The target is a putative kinase from Actinomycetota, possibly one domain of it: MLIVLCGLPAAGKSALAESLAAALTAPVLSVDPIEAATWRAGVDRGQPTGVAAYAVAQALAAENLRLGLTVIVDAVNDAEEARAAWVDLARDRAVPLRFVEVVCSDPRVHRQRLLDRRRDLEGFPEPTWESVQARRAAFVDWPQDRLVLDSLRPLPELTARALDHLGSPAG
The starting design is an 85-residue minibinder: MSSFLGLDDPNPELDKLMKELRKEAKAIVEDPSGKSTVEDIIEAGKKFVERMKKKGVDTEDPDFQRRVKSAVAAHILLLNLKKAR

Predicted complex (target, then binder):
């Protein structure tokens, strides 16, 4: 199964990814650490390193899916082109695909989470609140079915809802 | 934060312009003939840059260049995934 988390920075995707990974004994492929690693390796930041990070995650996902493993992808996935690539990958590997969008419905809580966020990604710039808000429109119109979870709810509740959705028929 | 299209910083005017290139590149990837090539996408990017230059857009702006490179690279990736079938 390919599980693709989506959502704005600091919305709560990584916490859900970790909880699902523990419950399913499944690897998490997180795009931000991949891109940060390309910069640490000396790849110029003027290059399309975001595309490269998604491509690396897709290659690793394909290999793990070939081995029969469930895979969790942790990325913003706000671009239609990025989501379309996960659809193509799941089809080409003949595996079930699940999109799970994580939102934070209180903008004051969301902003504070962004400002307080500490990640072990040295040299990786954190986005401004303005840039995060500007990307919100990308999540309004999706052609793909998705589960939407609000990270204001307790993580155990979100995990249980996500696991129930994963067991549902592709719908 | 990783952005598939290089849209990490908001720039509403550039984002609006990039929709044109994304639409053209998507049409190349989705061409039902199956004859589209990586060169077709690269050429669409070059033609887009020339059109923007004629309209007075600062095509030497690093932010503009990153957005174009990212859009082209993203659609090359999509074309290659489609052809791997």
């Amino acid at each position: 199964m390919l599980i693709v988390l989506c959502g704005l920075p600091a919305a709560g995707k990584s916490a859900l990814a970790e909880s699902l990974a523990a419950a399913l004994t499944a690897p998490v492929l997180s795009v931000d650490p991949i891109e940060a690693a390309t910069w640490r390796a000396g790849v110029d930041r003027g290059q399309p390193t975001g595309v490269a990070a998604y491509a690396v995650a897709q290659a690793l996902a394909a290999e793990n899916l070939r081995l029969g493993l469930t895979v969790i992808v942790d990325a913003v996935n706000d671009a239609e082109e990025a989501r379309a690539a996960w659809v193509d990958l799941a089809r080409d590997r003949a595996v079930p695909l699940r999109f799970v969008e994580v939102v934070c419905s209180d903008p004051r809580v969301h902003r504070q989470r962004l400002l307080d966020r500490r990640r072990d990604l040295e040299g990786f710039p954190e986005p401004t609140w303005e840039s995060v808000q500007a990307r919100r429109a990308a999540f309004v119109d999706w052609p793909q079915d998705r589960l939407v979870l609000d990270s204001l709810r307790p993580l155990p509740e979100l995990t249980a809802r996500a696991l129930d959705h994963l067991g549902s028929p592709a719908g | 934060m990783s952005s598939f299209l290089g849209l990490d910083d908001p720039n509403p005017e550039l984002d609006k312009l990039m929709k044109e290139l994304r639409k053209e590149a998507k049409a190349i990837v989705e061409d039902p003939s199956g004859k589209s090539t990586v060169e077709d996408i690269i050429e669409a990017g070059k033609k887009f840059v020339e059109r923007m230059k004629k309209k007075g857009v600062d095509t030497e702006d690093p932010d503009f260049q990153r957005r174009v490179k990212s859009a082209v690279a993203a659609h090359i990736l999509l074309l290659n995934l489609k052809k791997a079938r």
Computation alone supplies both the structures described here and each verdict on whether a change strengthens, weakens or preserves binding; nothing was measured.

Problem: The working design, meaning the best so far, is at first the starting design. Its L77, on helix 3, rests against the target's A55. What happens to affinity with the substitution L77->A, which trims that side chain to a stub?

Solution: Affinity is expected to stay about the same, so the working design keeps L77. A77 only grazes the target's V51. Leucine's contact was small to begin with, which probably explains why so little is lost with it.

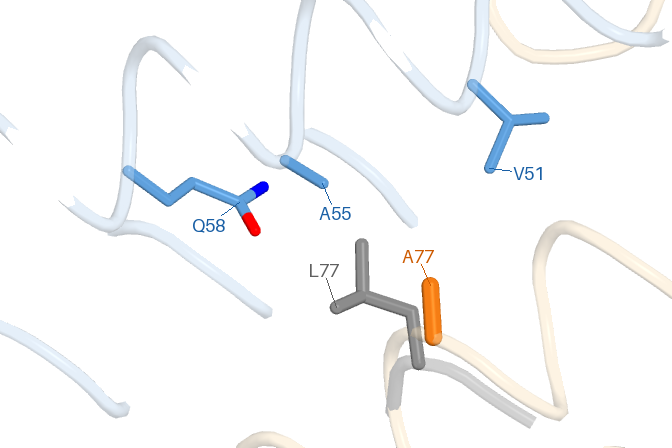
The L77->A substitution, with the old side chain in gray, the new one in orange and the target's V51, A55 and Q58 in blue. The close-ups each come from a single predicted structure, whose polar contacts are dashed; the description keeps to bonds found in a majority of the models.

Problem: Two substitutions now arrive together, R22->M/A73->L. On helix 1 of the binder, R22 forms a salt bridge with the target's E81. On helix 3, A73 sits against the target's P48 and V51. Can a neutral side chain replace the first while a larger one replaces the second?

Solution: The double mutant is expected to reduce affinity, and it is set aside. The model gives no trustworthy placement for either new side chain, so no new contacts can be described. Methionine cannot replace arginine's charge, a likely part of the loss, but this mutant cannot divide the blame between the two positions.

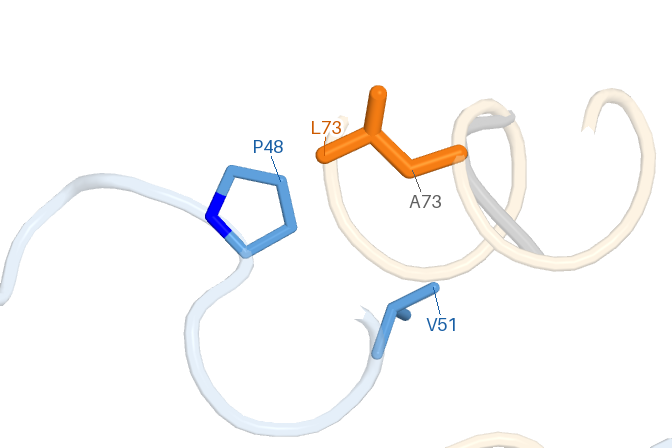
The A73->L substitution laid onto the earlier design's pose, with the target's P48 and V51.

Problem: F4 lies in the binder's first loop and touches the target's V51, Y54, A79, E81 and A82. Consider F4->W, which exchanges one aromatic ring for a larger aromatic system. Does this site have use for the extra bulk?

Solution: This mutant is expected to reduce affinity greatly, and F4 stays. The model cannot place W4 with confidence, so its contacts are unknown. Tryptophan's size is the likely difficulty, though without a reliable pose that remains a guess.

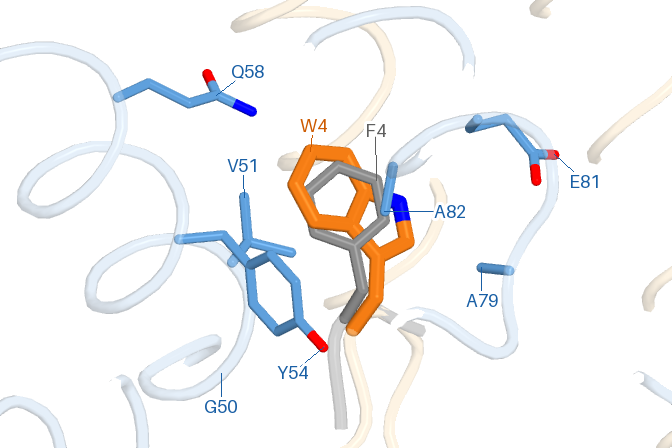
The F4->W substitution, with the target's G50, V51, Y54, Q58, A79, E81 and A82.

Problem: Return to position 77 on helix 3, where L77 still meets only the target's A55. This time the substitution is L77->W. What does a broad aromatic side chain do here?

Solution: It is expected to enhance affinity by a large margin, and W77 enters the working design. The new side chain reaches the target's V51, Y54, A55, Q58 and A85, while the binder's L81 now also touches Q58. The likely reason is the much larger nonpolar surface that tryptophan offers to this patch.

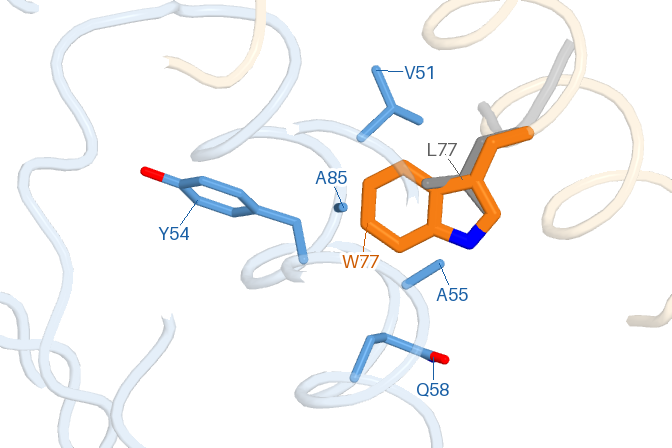
The L77->W substitution, with the target's V51, Y54, A55, Q58 and A85.

Problem: Two loop residues change at once in M1->I/F4->Y. In the current model M1 touches the target's P127, and F4 covers V51, Y54, A79, E81 and A82. One substitution swaps a flexible nonpolar side chain for a branched one; the other adds a hydroxyl to the ring. What is the combined effect?

Solution: Affinity is expected to fall sharply, and neither substitution is kept. Yet I1 touches F124, E126 and P127 and gains a hydrogen bond from its backbone to D32, while Y4 keeps all of F4's neighbors. Elsewhere, the binder's S2 loses its hydrogen bond to D32. The contacts do not account for so large a drop, and the pair cannot show which substitution matters more.

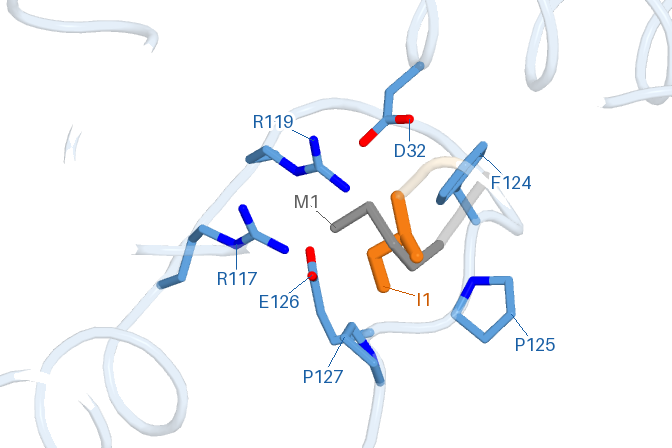
The M1->I substitution, with the target's D32, R117, R119, F124, P125, E126 and P127.

Problem: D9, in the same loop, has no steady contact with the target. The substitution D9->N keeps the size nearly constant but removes a negative charge. Can a residue that touches nothing still matter?

Solution: It apparently can: the mutant is expected to enhance affinity, and N9 is carried forward. N9 makes no steady contact either. Nearby, S3 gains hydrogen bonds to the target's E35 and G50 as S2 loses its own to D32 and E35, an exchange that does not settle the cause. One possibility is charge, since the target's face carries many acidic residues.

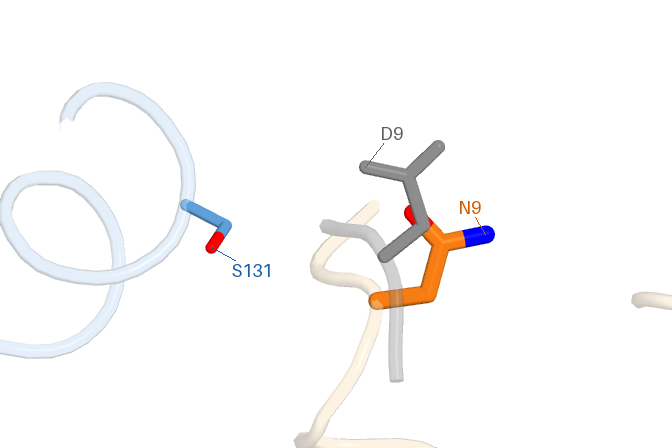
The D9->N substitution, with the target's S131.

Problem: In the updated working design, F4 touches the target's G50 as well as V51, Y54, A79, E81 and A82. With F4->L, the ring gives way to a smaller nonpolar side chain. Is aromaticity essential here?

Solution: It seems not to be, as affinity is expected to hold roughly level. The working design retains F4 all the same. L4 gives up G50 but keeps the other five neighbors, probably because leucine is still nonpolar and large enough to cover them. Hydrogen bonding to the target also passes from S3 back to S2.

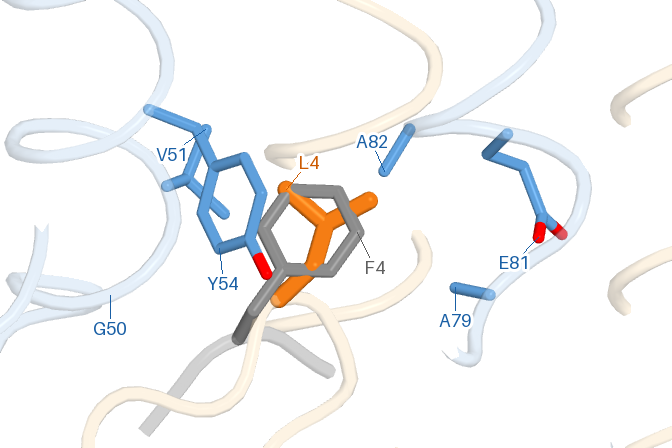
The F4->L substitution, with the target's G50, V51, Y54, A79, E81 and A82.

Problem: L7 is a loop residue whose backbone, rather than its side chain, hydrogen-bonds to the target's R135. What does L7->W do with a much larger side chain at this spot?

Solution: Very little, on balance: predicted affinity is essentially unchanged, and L7 remains. W7 does lie against the target's D78 and R135, but the backbone hydrogen bond disappears. The new contact and the lost bond may roughly offset each other.

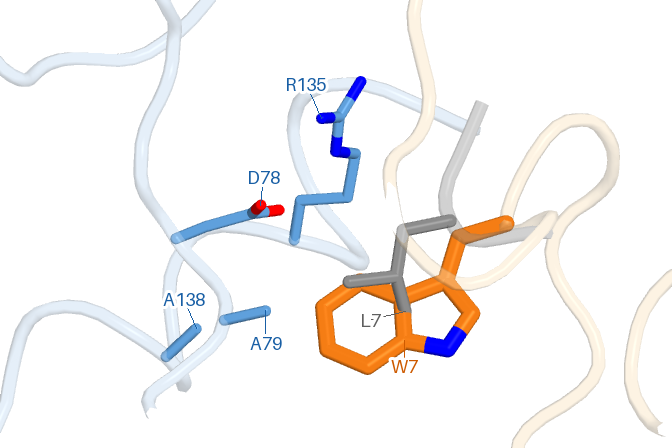
The L7->W substitution, with the target's D78, A79, R135 and A138.

Problem: Near the end of helix 3, L81 rests against the target's Q58. Suppose the substitution is L81->D, short and negatively charged. Can this edge of the interface accept it?

Solution: The mutant is expected to reduce affinity, so L81 stays. D81 has no steady contact with the target. The loss probably reflects missing nonpolar surface, perhaps made worse by another negative charge facing an acidic target.

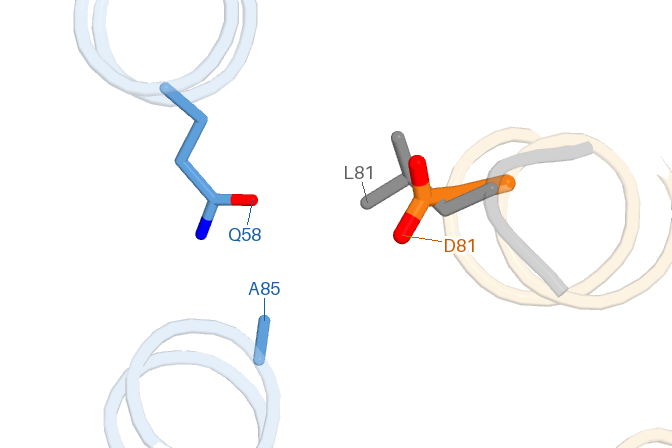
The L81->D substitution, with the target's Q58 and A85.

Problem: A73, on helix 3, fits against the target's P48 and V51. The substitution A73->R puts a long, positively charged side chain there. Does the target's overall acidity make that a good trade?

Solution: Not by this prediction, which has the mutant reduce affinity; A73 is retained. R73 still touches P48 but no longer V51, although the binder's K69 now meets P48 too. A likely reason is that P48 and V51 are nonpolar and offer the new charge no partner.

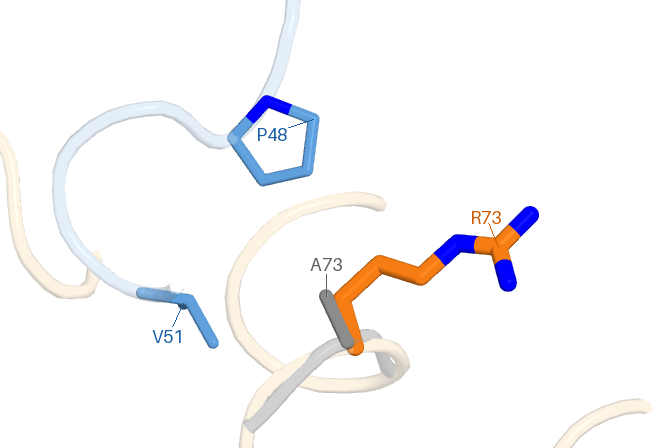
The A73->R substitution, with the target's P48 and V51.

Problem: Also on helix 3, L78 lies against the target's E81 and A85. L78->I keeps the same atoms in a different arrangement. Is nonpolar character enough, or does shape count?

Solution: Shape appears to count, since the substitution is expected to reduce affinity, and L78 remains. I78 touches E81 but loses A85. Isoleucine's branching probably suits this spot less well than leucine's.

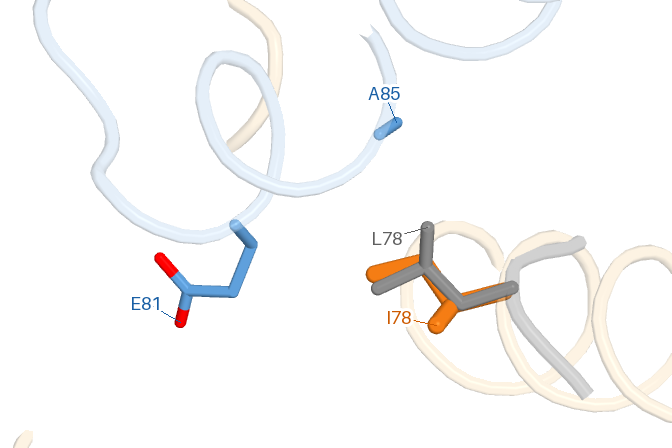
The L78->I substitution, with the target's E81 and A85.

Problem: F4 comes up once more, still touching G50, V51, Y54, A79, E81 and A82 of the target. What if F4->M supplies a flexible, unbranched nonpolar side chain?

Solution: Affinity is expected to remain about where it was, and the working design does not change. M4 keeps every neighbor except G50. Methionine is probably nonpolar and large enough to do much the same job as the ring.

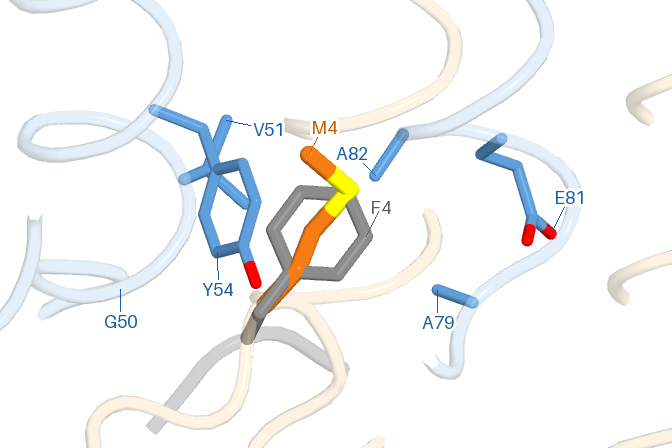
The F4->M substitution, with the target's G50, V51, Y54, A79, E81 and A82.

Problem: S3 is a busy loop residue. Its backbone and its side chain each hydrogen-bond to the target's E35, and its side chain also bonds to the backbone of G50. What follows from S3->D, which adds a negative charge?

Solution: This mutant is expected to reduce affinity, and S3 is kept. D3 merely skims E35 and G50, with all three hydrogen bonds gone, although S2 forms new ones to V31 and D32. Repulsion between D3 and the like-charged E35 is a probable cause.

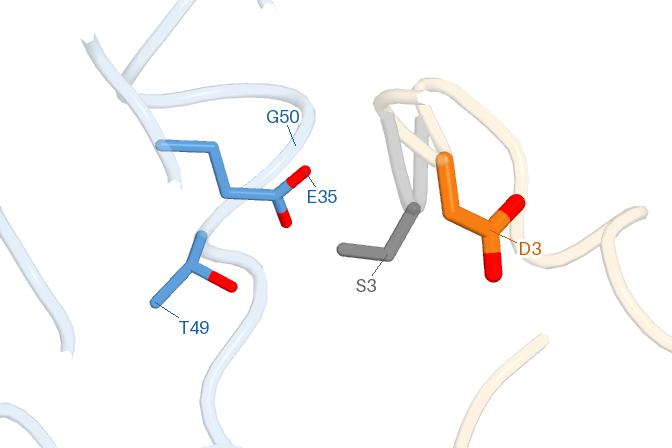
The S3->D substitution, with the target's E35, T49 and G50.

Problem: On helix 1, R22 holds its salt bridge with the target's E81. R22->N leaves a shorter side chain that is polar but uncharged. Is polarity alone sufficient?

Solution: Evidently not in the model, where affinity is expected to drop by a large margin; R22 stays. N22 finds no steady contact with the target. Without a positive charge it cannot form a salt bridge with E81, the likeliest reason for the loss.

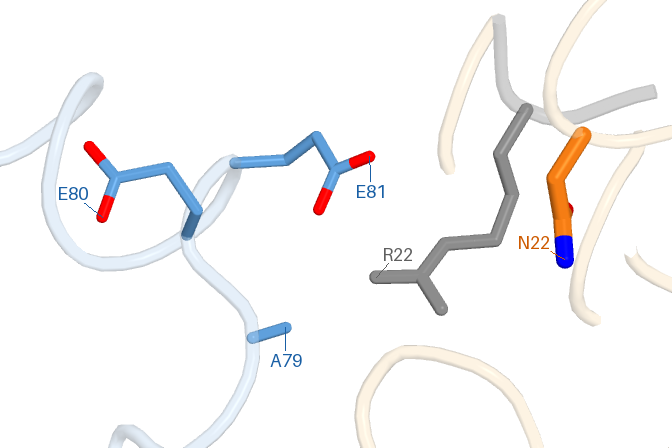
The R22->N substitution, with the target's A79, E80 and E81.

Problem: S3 again has its three hydrogen bonds, two to E35 and one to the backbone of G50. S3->A removes the hydroxyl and adds no charge. Does the site tolerate that?

Solution: The substitution is expected to reduce affinity, so serine remains. A3 has only slight contact with E35 and G50, and the three bonds vanish. Alanine's side chain cannot hydrogen-bond, which probably contributes.

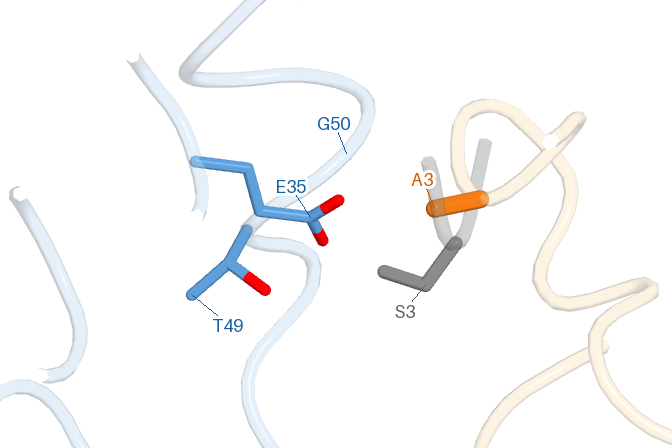
The S3->A substitution, with the target's E35, T49 and G50.

Problem: Once more R22 faces the target's E81 across a salt bridge. With R22->V, the replacement is compact and nonpolar. Could it find another way to hold on?

Solution: The prediction is again reduced affinity, and R22 is retained. V22 scarcely reaches E81. As with asparagine, the missing positive charge is the probable cause.

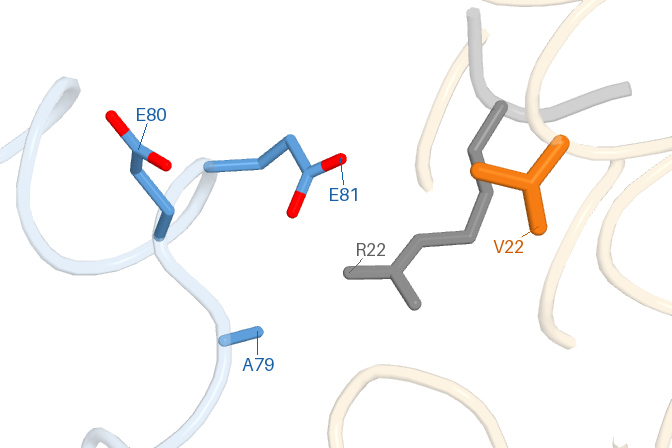
The R22->V substitution, with the target's A79, E80 and E81.

Problem: Finally, two loop substitutions are combined in F4->L/L7->N. F4 touches G50, V51, Y54, A79, E81 and A82, while L7 gives a backbone hydrogen bond to R135. What happens when a smaller nonpolar residue and a polar one arrive together?

Solution: The double mutant is expected to enhance affinity, and both substitutions join the working design. L4 keeps all of F4's neighbors but G50, and N7 lies against R135. S2 regains hydrogen bonds to D32 and E35 as S3 loses its own. Since F4->L alone leaves affinity about level, the gain may come from N7 or from the pairing; L7->N is never tested alone.

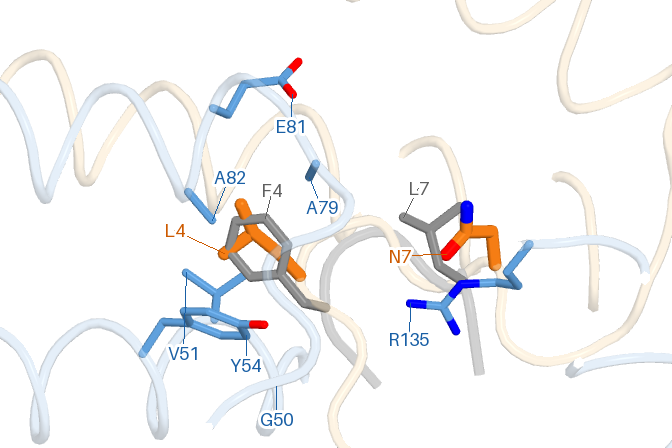
The F4->L/L7->N substitutions, with the target's G50, V51, Y54, A79, E81, A82 and R135.

This last mutant is the best design overall, with predicted affinity far above that of the starting design; it carries F4->L, L7->N, D9->N and L77->W: MSSLLGNDNPNPELDKLMKELRKEAKAIVEDPSGKSTVEDIIEAGKKFVERMKKKGVDTEDPDFQRRVKSAVAAHIWLLNLKKAR

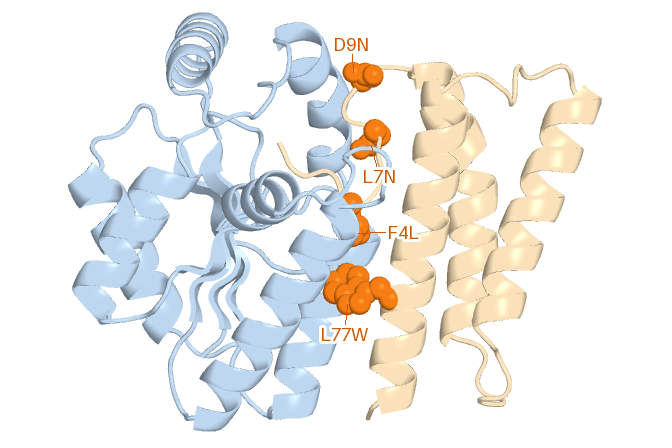
The whole final complex, with the target in pale blue, the binder in pale orange and the side chains that differ from the start as orange spheres.

What, then, does this target want from a binder? The predictions favor a broad aromatic residue at 77, spread over Y54, A55, Q58 and A85; it is the clearest single gain. They favor leucine at 78 and a nonpolar residue rather than an acid at 81. Position 4 wants a mid-sized nonpolar side chain: leucine and methionine match phenylalanine, while tryptophan fares far worse and tyrosine is tested only alongside M1->I.

At 22 the predictions favor arginine, paired with E81, since every neutral replacement tried there does worse, though one came with A73->L. Position 73 favors small alanine beside P48 and V51; arginine is worse, and leucine is unproven on its own. Serine suits position 3 better than alanine or aspartate, yet its hydrogen bonds are not indispensable, because the final design relies on those of S2 instead.

The target's acidic face also makes added negative charge on the binder a poor bet: aspartate hurts at 3 and 81, and removing it helps at 9, though no contact explains that gain. In the final model K26 and R85 form salt bridges with E80, D88 and D92, which fits the same pattern, but neither residue has been varied. Asparagine at 7 is promising, with its separate contribution still open.